# Fitting an antibody to exposed tryptophans and scattered charges

The site on this target, a restriction endonuclease domain-containing protein from Alphaproteobacteria, poses a mixed chemical problem. An antibody Fv must cover helical tryptophans and small hydrophobic side chains while accommodating the arginines, glutamates and loop backbone around them. Every structure and binding outcome here is a computational prediction, not a measurement.

Target sequence: MSDPVLIVEILSPSNAAETWANVWAYTTIPSVREIVVLRTVSIGAELLRRRADGSWPRTPEAIEAGNLVLESIGFQAPLAALYRTTRLAGRSGAAGG

Starting Fv: VH: QVQLVQSGAELKKPGSSVKVSCKASGYIIAHKFMNWVKQAPGQGLEWIGRIYAEYGDIHYNQDFKDKATLTVDKSTNTAYMELSSLRSEDTAVYYCARQPFIFITDWGQGTLVTVSS VL: DIQMTQSPSTLSASVGDRVTITCKASENIYDYLSWYQQKPGKAPKLLIYGASSLDTGVPSRFSGSGSGTDFTLTISSLQPDDFATYYCGQSHKTPYTFGQGTKVEVK

Here is the predicted structure of the unmutated complex.
Amino acid sequence: MSDPVLIVEILSPSNAAETWANVWAYTTIPSVREIVVLRTVSIGAELLRRRADGSWPRTPEAIEAGNLVLESIGFQAPLAALYRTTRLAGRSGAAGG
Amino acid sequence: QVQLVQSGAELKKPGSSVKVSCKASGYIIAHKFMNWVKQAPGQGLEWIGRIYAEYGDIHYNQDFKDKATLTVDKSTNTAYMELSSLRSEDTAVYYCARQPFIFITDWGQGTLVTVSS
Amino acid sequence: DIQMTQSPSTLSASVGDRVTITCKASENIYDYLSWYQQKPGKAPKLLIYGASSLDTGVPSRFSGSGSGTDFTLTISSLQPDDFATYYCGQSHKTPYTFGQGTKVEVK
């Protein structure tokens, strides 16, 4: 597919700076509406959503808990569900009762 | 609201060391690059280095490689820069500055370090 | 290392003037350029990122243009609050580097 609307990146210790440089480069692709970067050392997503005027925010939205919403593809799921099969599963703490 | 609050001014003798702190609020400090920048009196801005603590990514300007040491204490959400073997030319205001993406965006208020004989 | 050269070093202007500051990179930095404002005794404040994107809360009289090696900061109608020193900074390659600064002062 030569016209992605969503790009997903994985942030890892060996490539953190390169990942962010690539994400900035993706903002120049006319079809791209959302870019999500998933952290690997901790549960969390960094979301960039293109504005209506075509510009991009200077800072990703940090999603540390709750749902990840990807409007470009109509996706919504608990963030923790994306980590279910990883060693990070269960690290989202429950509030004490 | 992101805030970076730095430690207070320091008066140091040549040959000593100093450790400047930068306490972050409004985000998790280890999840973003933290930069340090020097501004000598009446001069411009000189980048010292950056640290991305969660991923172990530390880069120094070659001019500061043997002068500055960058660390982060995740438990206190605080970044540190230590300057060693202080000399008079190290007299400057030192800033911590957050880089949440490509650009340096949020700056601490600055810490004046004065090195006098 | 990427050298950033600002001009002019000092600019005398009156309220209402159109002010133009230039910044030249020694090699292609694409749009990895920011503009900062600094007042005496204060930290730098981000005005513009990505060469042309205005930061939240920055007055619309500020604008940025350019890409590659040649960049411009423009203040369309100078206000009293705009007397300050301005810096460009690149974040394309480490070490990150800044222009020498442009002091905008009262004529």

Numbering is sequential along each chain. Binder residues are marked heavy-chain or light-chain, and unmarked residues belong to the target. Each step is compared with the reference, the best design so far, and its mutations are discarded unless stated otherwise.

## The Arg58 loop and the helix

Step 1 is light-chain Tyr49Leu. This framework tyrosine lies against Pro57 and Arg58 and hydrogen-bonds to the backbone of Trp56 and Arg58. Predicted affinity is essentially unaltered, and the reference stays. Leucine touches Trp24 instead, while heavy-chain Thr105 loses its hydrogen bond to Arg58. The new hydrophobic contact may offset the losses.

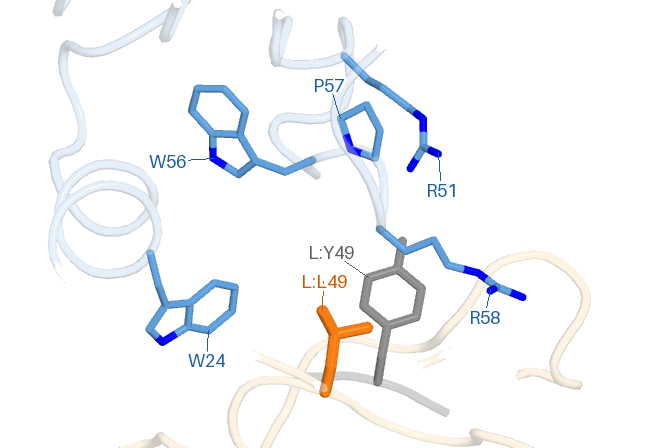
Light-chain Tyr49Leu near Trp24 and Arg58, with the old side chain gray, the new one orange and target residues blue. Dashes in these pictures mark polar contacts in a single prediction; the text goes by what most predictions agree on, which may be fewer bonds.

Step 2, heavy-chain Phe33Ala, removes a CDR-H1 ring resting on helical Ala17. The mutation makes the modelled antibody bind far worse. No reliable pose emerges, but a methyl group plausibly cannot fill the space the ring occupies.

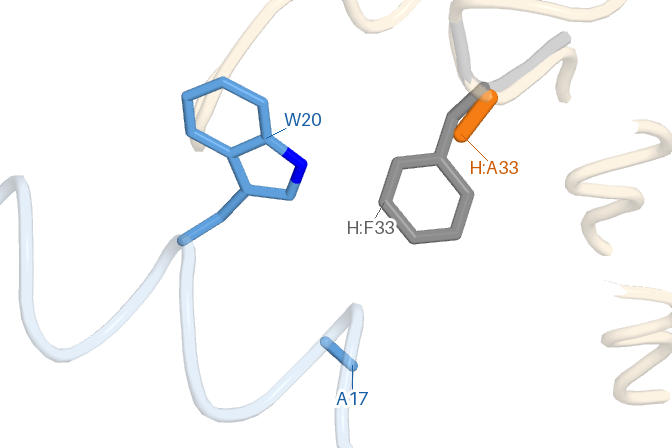
Heavy-chain Phe33Ala beside Ala17 and Trp20.

Step 3 is heavy-chain Tyr52Asp/Glu54Gln in CDR-H2. The tyrosine contacts Ala16 and hydrogen-bonds to Trp20, while the glutamate contacts Val41 and hydrogen-bonds to Ser42. The pair is predicted to be detrimental to binding. The antibody cannot be placed confidently, and neither mutation can be blamed alone.

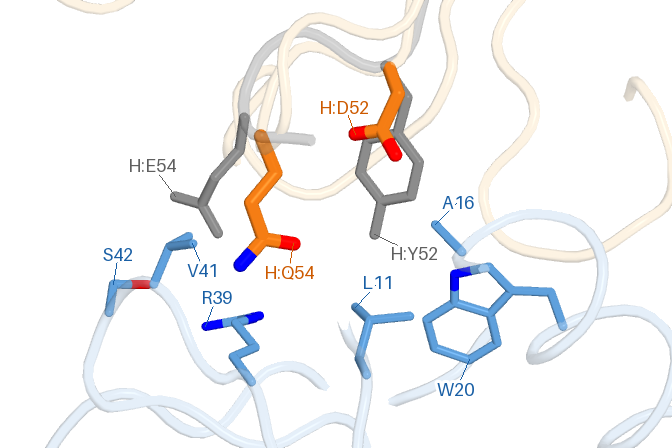
Heavy-chain Tyr52Asp/Glu54Gln with Ala16, Trp20, Val41 and Ser42.

Step 4, heavy-chain Thr105Ala, trims a CDR-H3 residue that touches and hydrogen-bonds to Arg58. The variant is expected to gain a great deal of affinity and becomes the reference. Alanine still touches Arg58, without the bond. Light-chain Asp55 stops packing against that arginine, and the like-charged heavy-chain Arg98 comes close to it. These contacts do not explain the gain, though a smaller side chain may let the loop settle more comfortably.

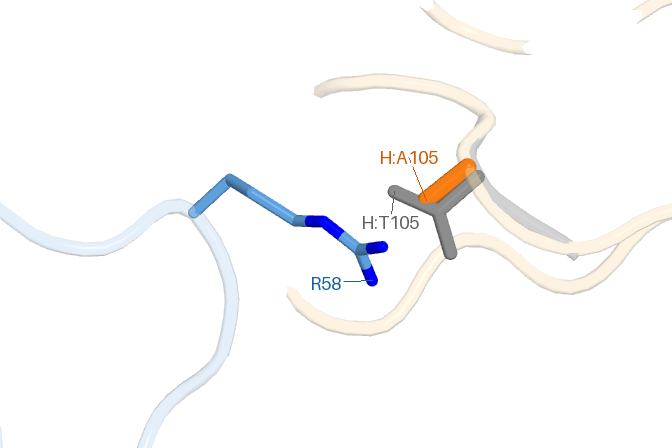
Heavy-chain Thr105Ala next to Arg58.

## Around Pro13, Ala16 and Glu46

Step 5 combines heavy-chain Asp57Leu with light-chain Tyr96Leu. The CDR-H2 aspartate only grazes Ala17, and the CDR-L3 tyrosine has no consistent target contact. With both introduced, computed affinity falls sharply. Heavy-chain Leu57 brushes Pro13 and Ala16, while light-chain Leu96 finds no regular partner. Contacts explain little here, and either original residue might support the antibody's own loops.

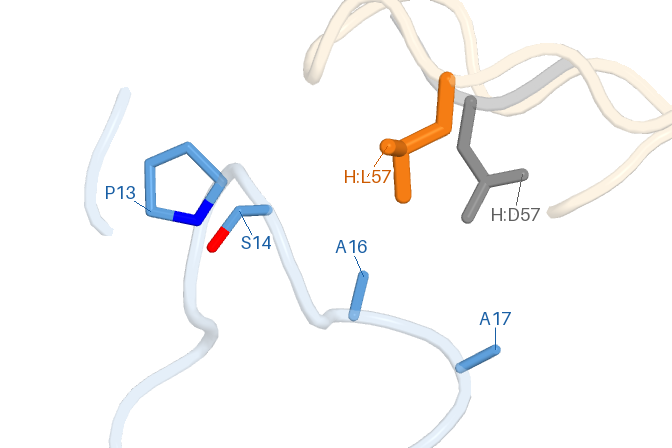
Heavy-chain Asp57Leu near Pro13, Ala16 and Ala17.

Step 6 is heavy-chain Tyr55Gln. This CDR-H2 tyrosine spreads across Leu11, Ser12, Pro13, Ala16 and Val41 and hydrogen-bonds to the Thr40 backbone. Predicted affinity is compromised. Glutamine touches Pro13 and bonds to the backbone of Ser12 and Ala16. Among other shifts, heavy-chain Tyr52 loses its Trp20 bond and heavy-chain Lys32 approaches the positive Arg39. In this setting, the new bonds apparently do not repay the lost packing.

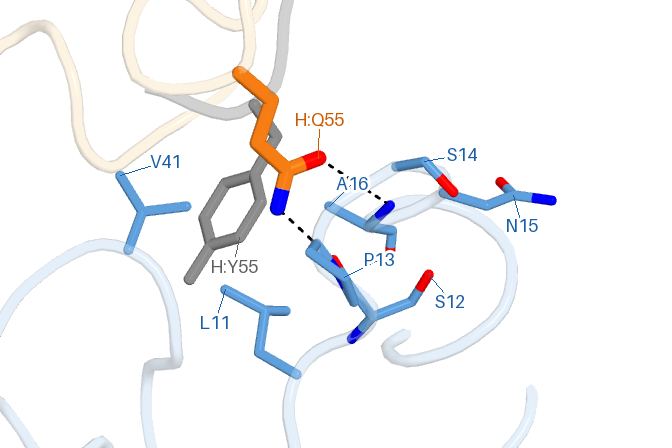
Heavy-chain Tyr55Gln among Leu11, Ser12, Pro13, Ala16 and Val41.

Step 7, heavy-chain Lys32Tyr, replaces the CDR-H1 partner in a salt bridge with Glu46. The modelled antibody binds about as well as before, so lysine stays. Tyrosine leans on Glu46 and hydrogen-bonds to it, although other heavy-chain contacts with Ala16, Trp20 and Pro60 lapse. A neutral donor seems able to stand in for the charge.

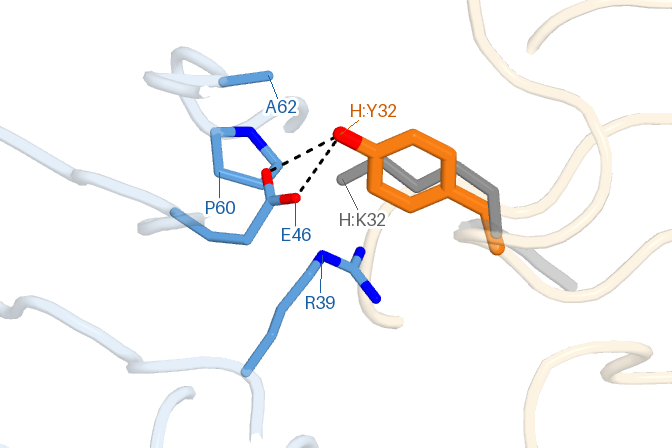
Heavy-chain Lys32Tyr with Arg39, Glu46 and Pro60.

Step 8 is heavy-chain Tyr52Val, at the ring linking Ala16 and Trp20. It is predicted to be highly detrimental to binding. Valine makes no lasting target contact, and hydrogen bonds from heavy-chain His31 to Arg39 and light-chain Tyr49 to Arg51 disappear. Valine is hydrophobic, but probably lacks the shape and reach this position needs.

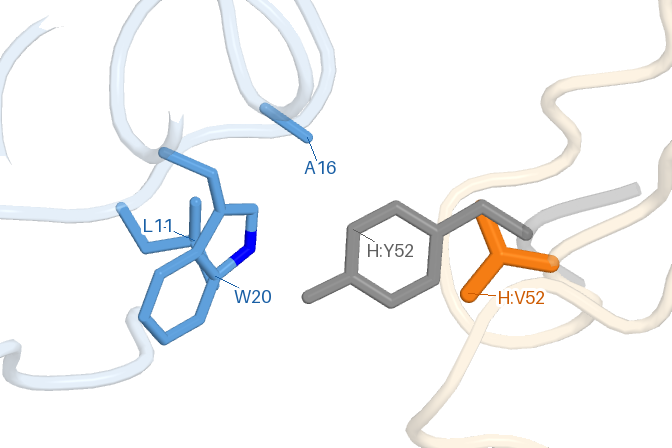
Heavy-chain Tyr52Val facing Leu11, Ala16 and Trp20.

Step 9, heavy-chain Asp57Lys, reverses the charge at the fringe of Ala17. The variant is expected to lose affinity. Yet lysine hydrogen-bonds to the Pro13 backbone, and heavy-chain Tyr55 gains a bond to the Leu11 backbone. Together with step 5, this hints that the aspartate has a structural or electrostatic role beyond its direct contacts.

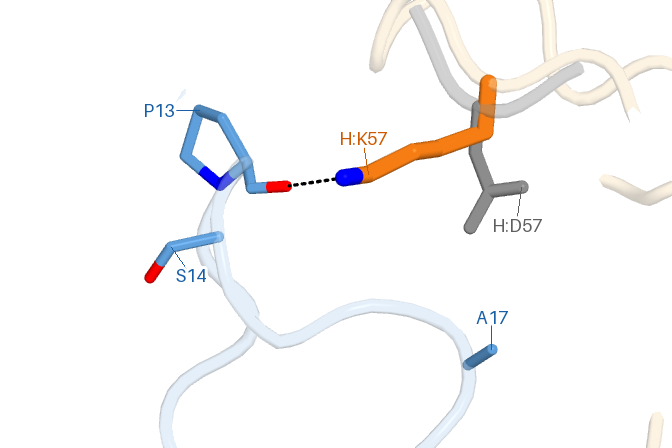
Heavy-chain Asp57Lys near Pro13, Ser14 and Ala17.

## The flanking loops and the tryptophan patch

Step 10 joins heavy-chain Glu54Asp, at the contact with Val41 and Ser42, to light-chain Tyr49Leu, whose tyrosine now bonds to Arg51 as well as the Arg58 loop. Computed affinity falls. Aspartate keeps Val41 but misses Ser42. Leucine touches only Arg58, which loses contact with heavy-chain Ala105 and light-chain Leu46. Either shortening could matter, since the leucine's neutral result in step 1 comes from a different reference.

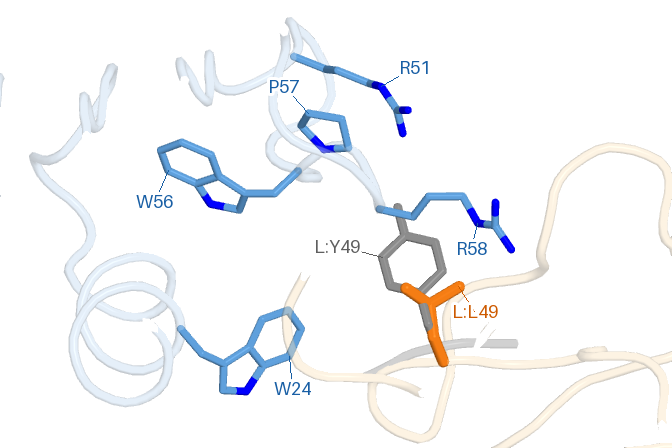
Light-chain Tyr49Leu with Arg51, Trp56, Pro57 and Arg58.

Step 11 is heavy-chain Tyr55Arg/Phe101Asn. The tyrosine covers the Pro13 loop, and the CDR-H3 phenylalanine nestles among Trp20, Val23, Trp24, Leu48, Arg58 and Pro60. Predicted affinity is severely compromised, with no dependable pose. Putting polar groups on two largely hydrophobic patches is a likely cause, though their shares cannot be separated.

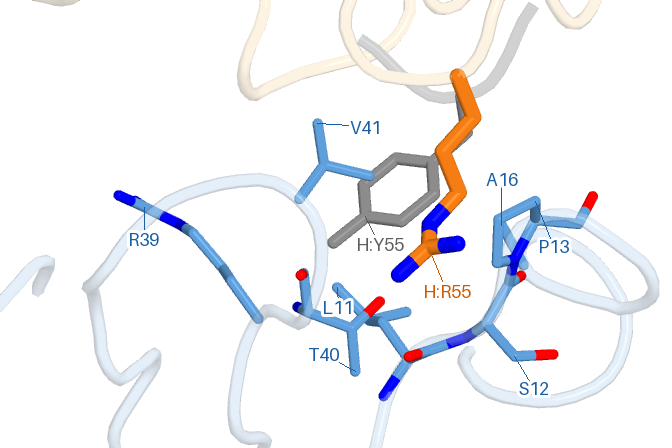
Heavy-chain Tyr55Arg, laid onto the earlier design's pose, near Leu11, Pro13 and Val41.

Step 12, heavy-chain Tyr52Met, puts a flexible chain where the ring meets Ala16 and Trp20. It makes the modelled antibody bind far worse. Methionine merely skims Leu11, and the neighbors rearrange: heavy-chain Glu54 gains a salt bridge with Arg39, while heavy-chain Tyr55 leaves Ala16. As with valine, hydrophobicity seems a poor substitute for tyrosine's shape.

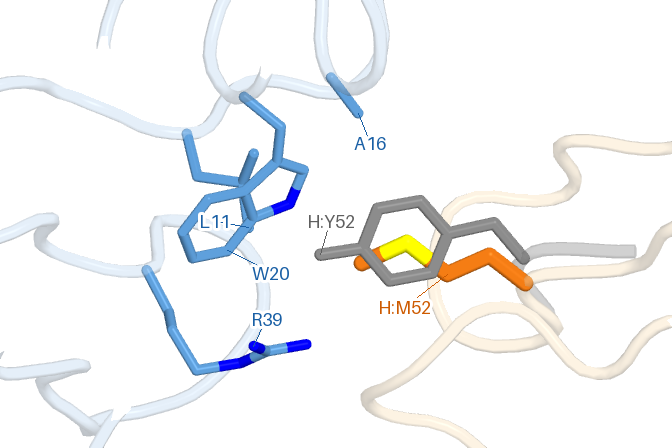
Heavy-chain Tyr52Met with Leu11, Ala16, Trp20 and Arg39.

Step 13 combines heavy-chain Tyr55Gln with light-chain Tyr32Ile/Ser53Thr. The heavy-chain tyrosine covers the Pro13 loop, the CDR-L1 tyrosine rests on Trp24, and the CDR-L2 serine has no regular target partner. The set is predicted to be beneficial for binding, and all three mutations enter the reference.

Glutamine now lies against Leu11, Pro13 and Ala16, isoleucine keeps Trp24, and threonine lightly touches Arg51, Ser55 and Trp56. Heavy-chain Ile102 trades Trp20 for Ala21, and light-chain Asp55 packs against Arg58 again. Because the glutamine alone is unfavorable in step 6, the gain presumably depends on one or both light-chain mutations.

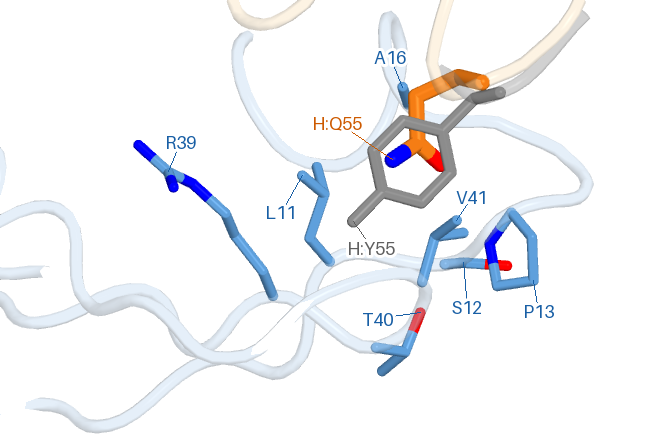
Heavy-chain Tyr55Gln beside Leu11, Pro13, Ala16 and Val41.

Step 14 is light-chain Asp31Asn/Thr53Lys. The CDR-L1 aspartate touches and hydrogen-bonds to Trp24, and the threonine skirts the Trp56 loop. The variant is expected to lose affinity. Asparagine preserves both interactions and lysine reaches Trp24, but light-chain Tyr49 loses its Arg51 bond and heavy-chain Phe101 leaves Arg58. The more positive charge may suit this arginine-bearing surface poorly.

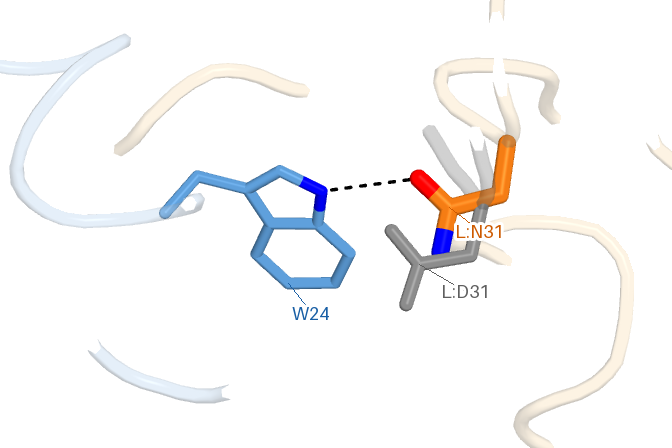
Light-chain Asp31Asn against Trp24.

Step 15 pairs heavy-chain Tyr52Trp with light-chain Tyr49Gln. The first tyrosine now contacts just Ala16, while the second engages Arg51, Trp56, Pro57 and Arg58. Computed affinity drops steeply, and the pose is too uncertain to interpret. A bulkier ring on one flank, a missing ring on the other, or both could be responsible.

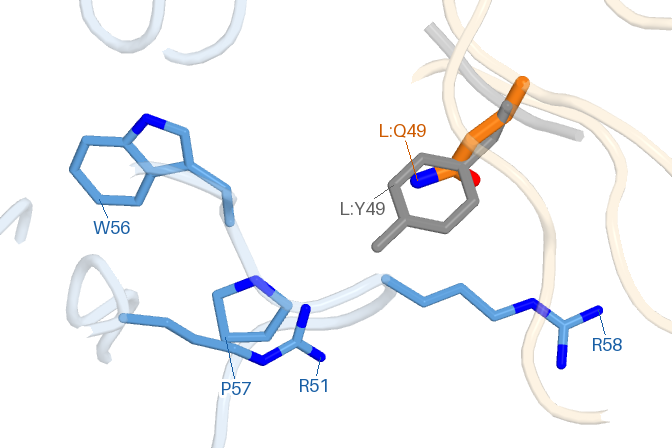
Light-chain Tyr49Gln near Arg51, Trp56, Pro57 and Arg58.

## Along the helix from Ala16 to Trp24

Step 16, heavy-chain Gln55Lys, changes the residue lying on Leu11, Pro13 and Ala16. Predicted affinity is severely compromised. Lysine retains only Pro13, while heavy-chain Phe33 picks up Ala16. This mostly nonpolar patch probably accepts a neutral amide more readily than a positive charge, which also fits the arginine in step 11.

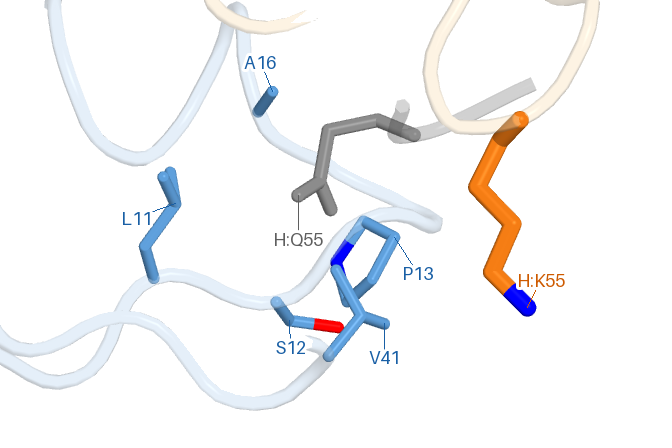
Heavy-chain Gln55Lys among Leu11, Pro13 and Ala16.

Step 17 is heavy-chain Arg50His, at a CDR-H2 residue in marginal contact with Ala17. It makes the modelled antibody bind worse. Histidine has no persistent target contact, although heavy-chain Gln55 and heavy-chain Asp57 gain bonds to the backbone of Ser12 and Ala16, respectively. The contacts leave the loss unexplained; perhaps arginine helps organize the surrounding loops.

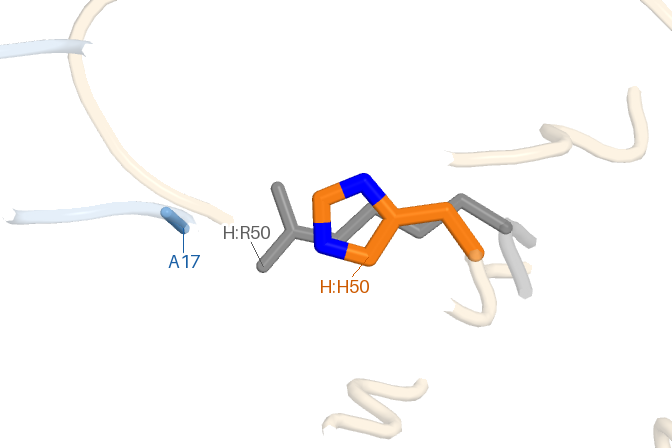
Heavy-chain Arg50His near Ala17.

Step 18 combines heavy-chain Ile102Val with light-chain Tyr30Asn. The CDR-H3 isoleucine touches Ala21 and Trp24, while the CDR-L1 tyrosine makes no sustained target contact. The pair is predicted to benefit binding and is kept. Valine sits against both Trp20 and Trp24, and asparagine remains unengaged. A closer fit to the tryptophans is plausible, but neither mutation is tested alone.

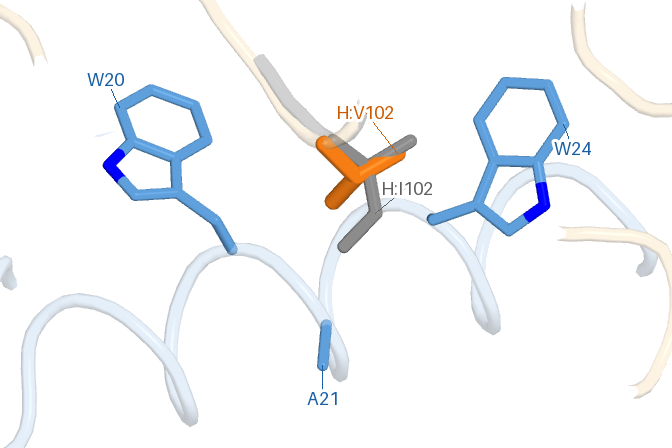
Heavy-chain Ile102Val with Trp20, Ala21 and Trp24.

## The whole interface

The best design carries heavy-chain Tyr55Gln/Ile102Val/Thr105Ala and light-chain Tyr30Asn/Tyr32Ile/Ser53Thr. It is predicted to bind far better than the starting Fv, through a confidently modelled interface.

Final Fv: VH: QVQLVQSGAELKKPGSSVKVSCKASGYIIAHKFMNWVKQAPGQGLEWIGRIYAEQGDIHYNQDFKDKATLTVDKSTNTAYMELSSLRSEDTAVYYCARQPFVFIADWGQGTLVTVSS VL: DIQMTQSPSTLSASVGDRVTITCKASENINDILSWYQQKPGKAPKLLIYGASTLDTGVPSRFSGSGSGTDFTLTISSLQPDDFATYYCGQSHKTPYTFGQGTKVEVK

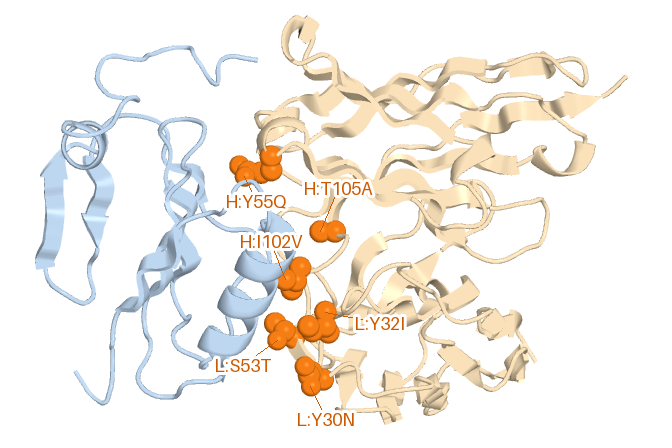
The final complex, with the target pale blue, the binder pale orange and side chains that differ from the start as orange spheres.

The predictions favor a hydrophobic center over Trp20 and Trp24, built from heavy-chain Phe101, Val102 and Phe103 together with light-chain Ile32, and edged by a hydrogen bond from light-chain Asp31. The clearest evidence from single mutations supports aromatic rings at heavy-chain Phe33 and Tyr52, facing the helical alanines, and a small alanine at heavy-chain position 105 beside Arg58.

Around that center, the favored design meets Arg58 with two acids, heavy-chain Asp106 and light-chain Asp55, and keeps light-chain Tyr49 along its loop. Heavy-chain Glu54 reaches Ser42, and heavy-chain position 32 offers Glu46 a hydrogen-bond donor. Heavy-chain position 55 does best uncharged, with glutamine favored only alongside the light-chain changes.

The predictions argue against replacing heavy-chain Tyr52, placing positive charge at heavy-chain positions 55 or 57, and treating lightly contacting residues such as heavy-chain Arg50 as expendable. Overall, they favor a well-fitted surface over simply adding hydrogen bonds.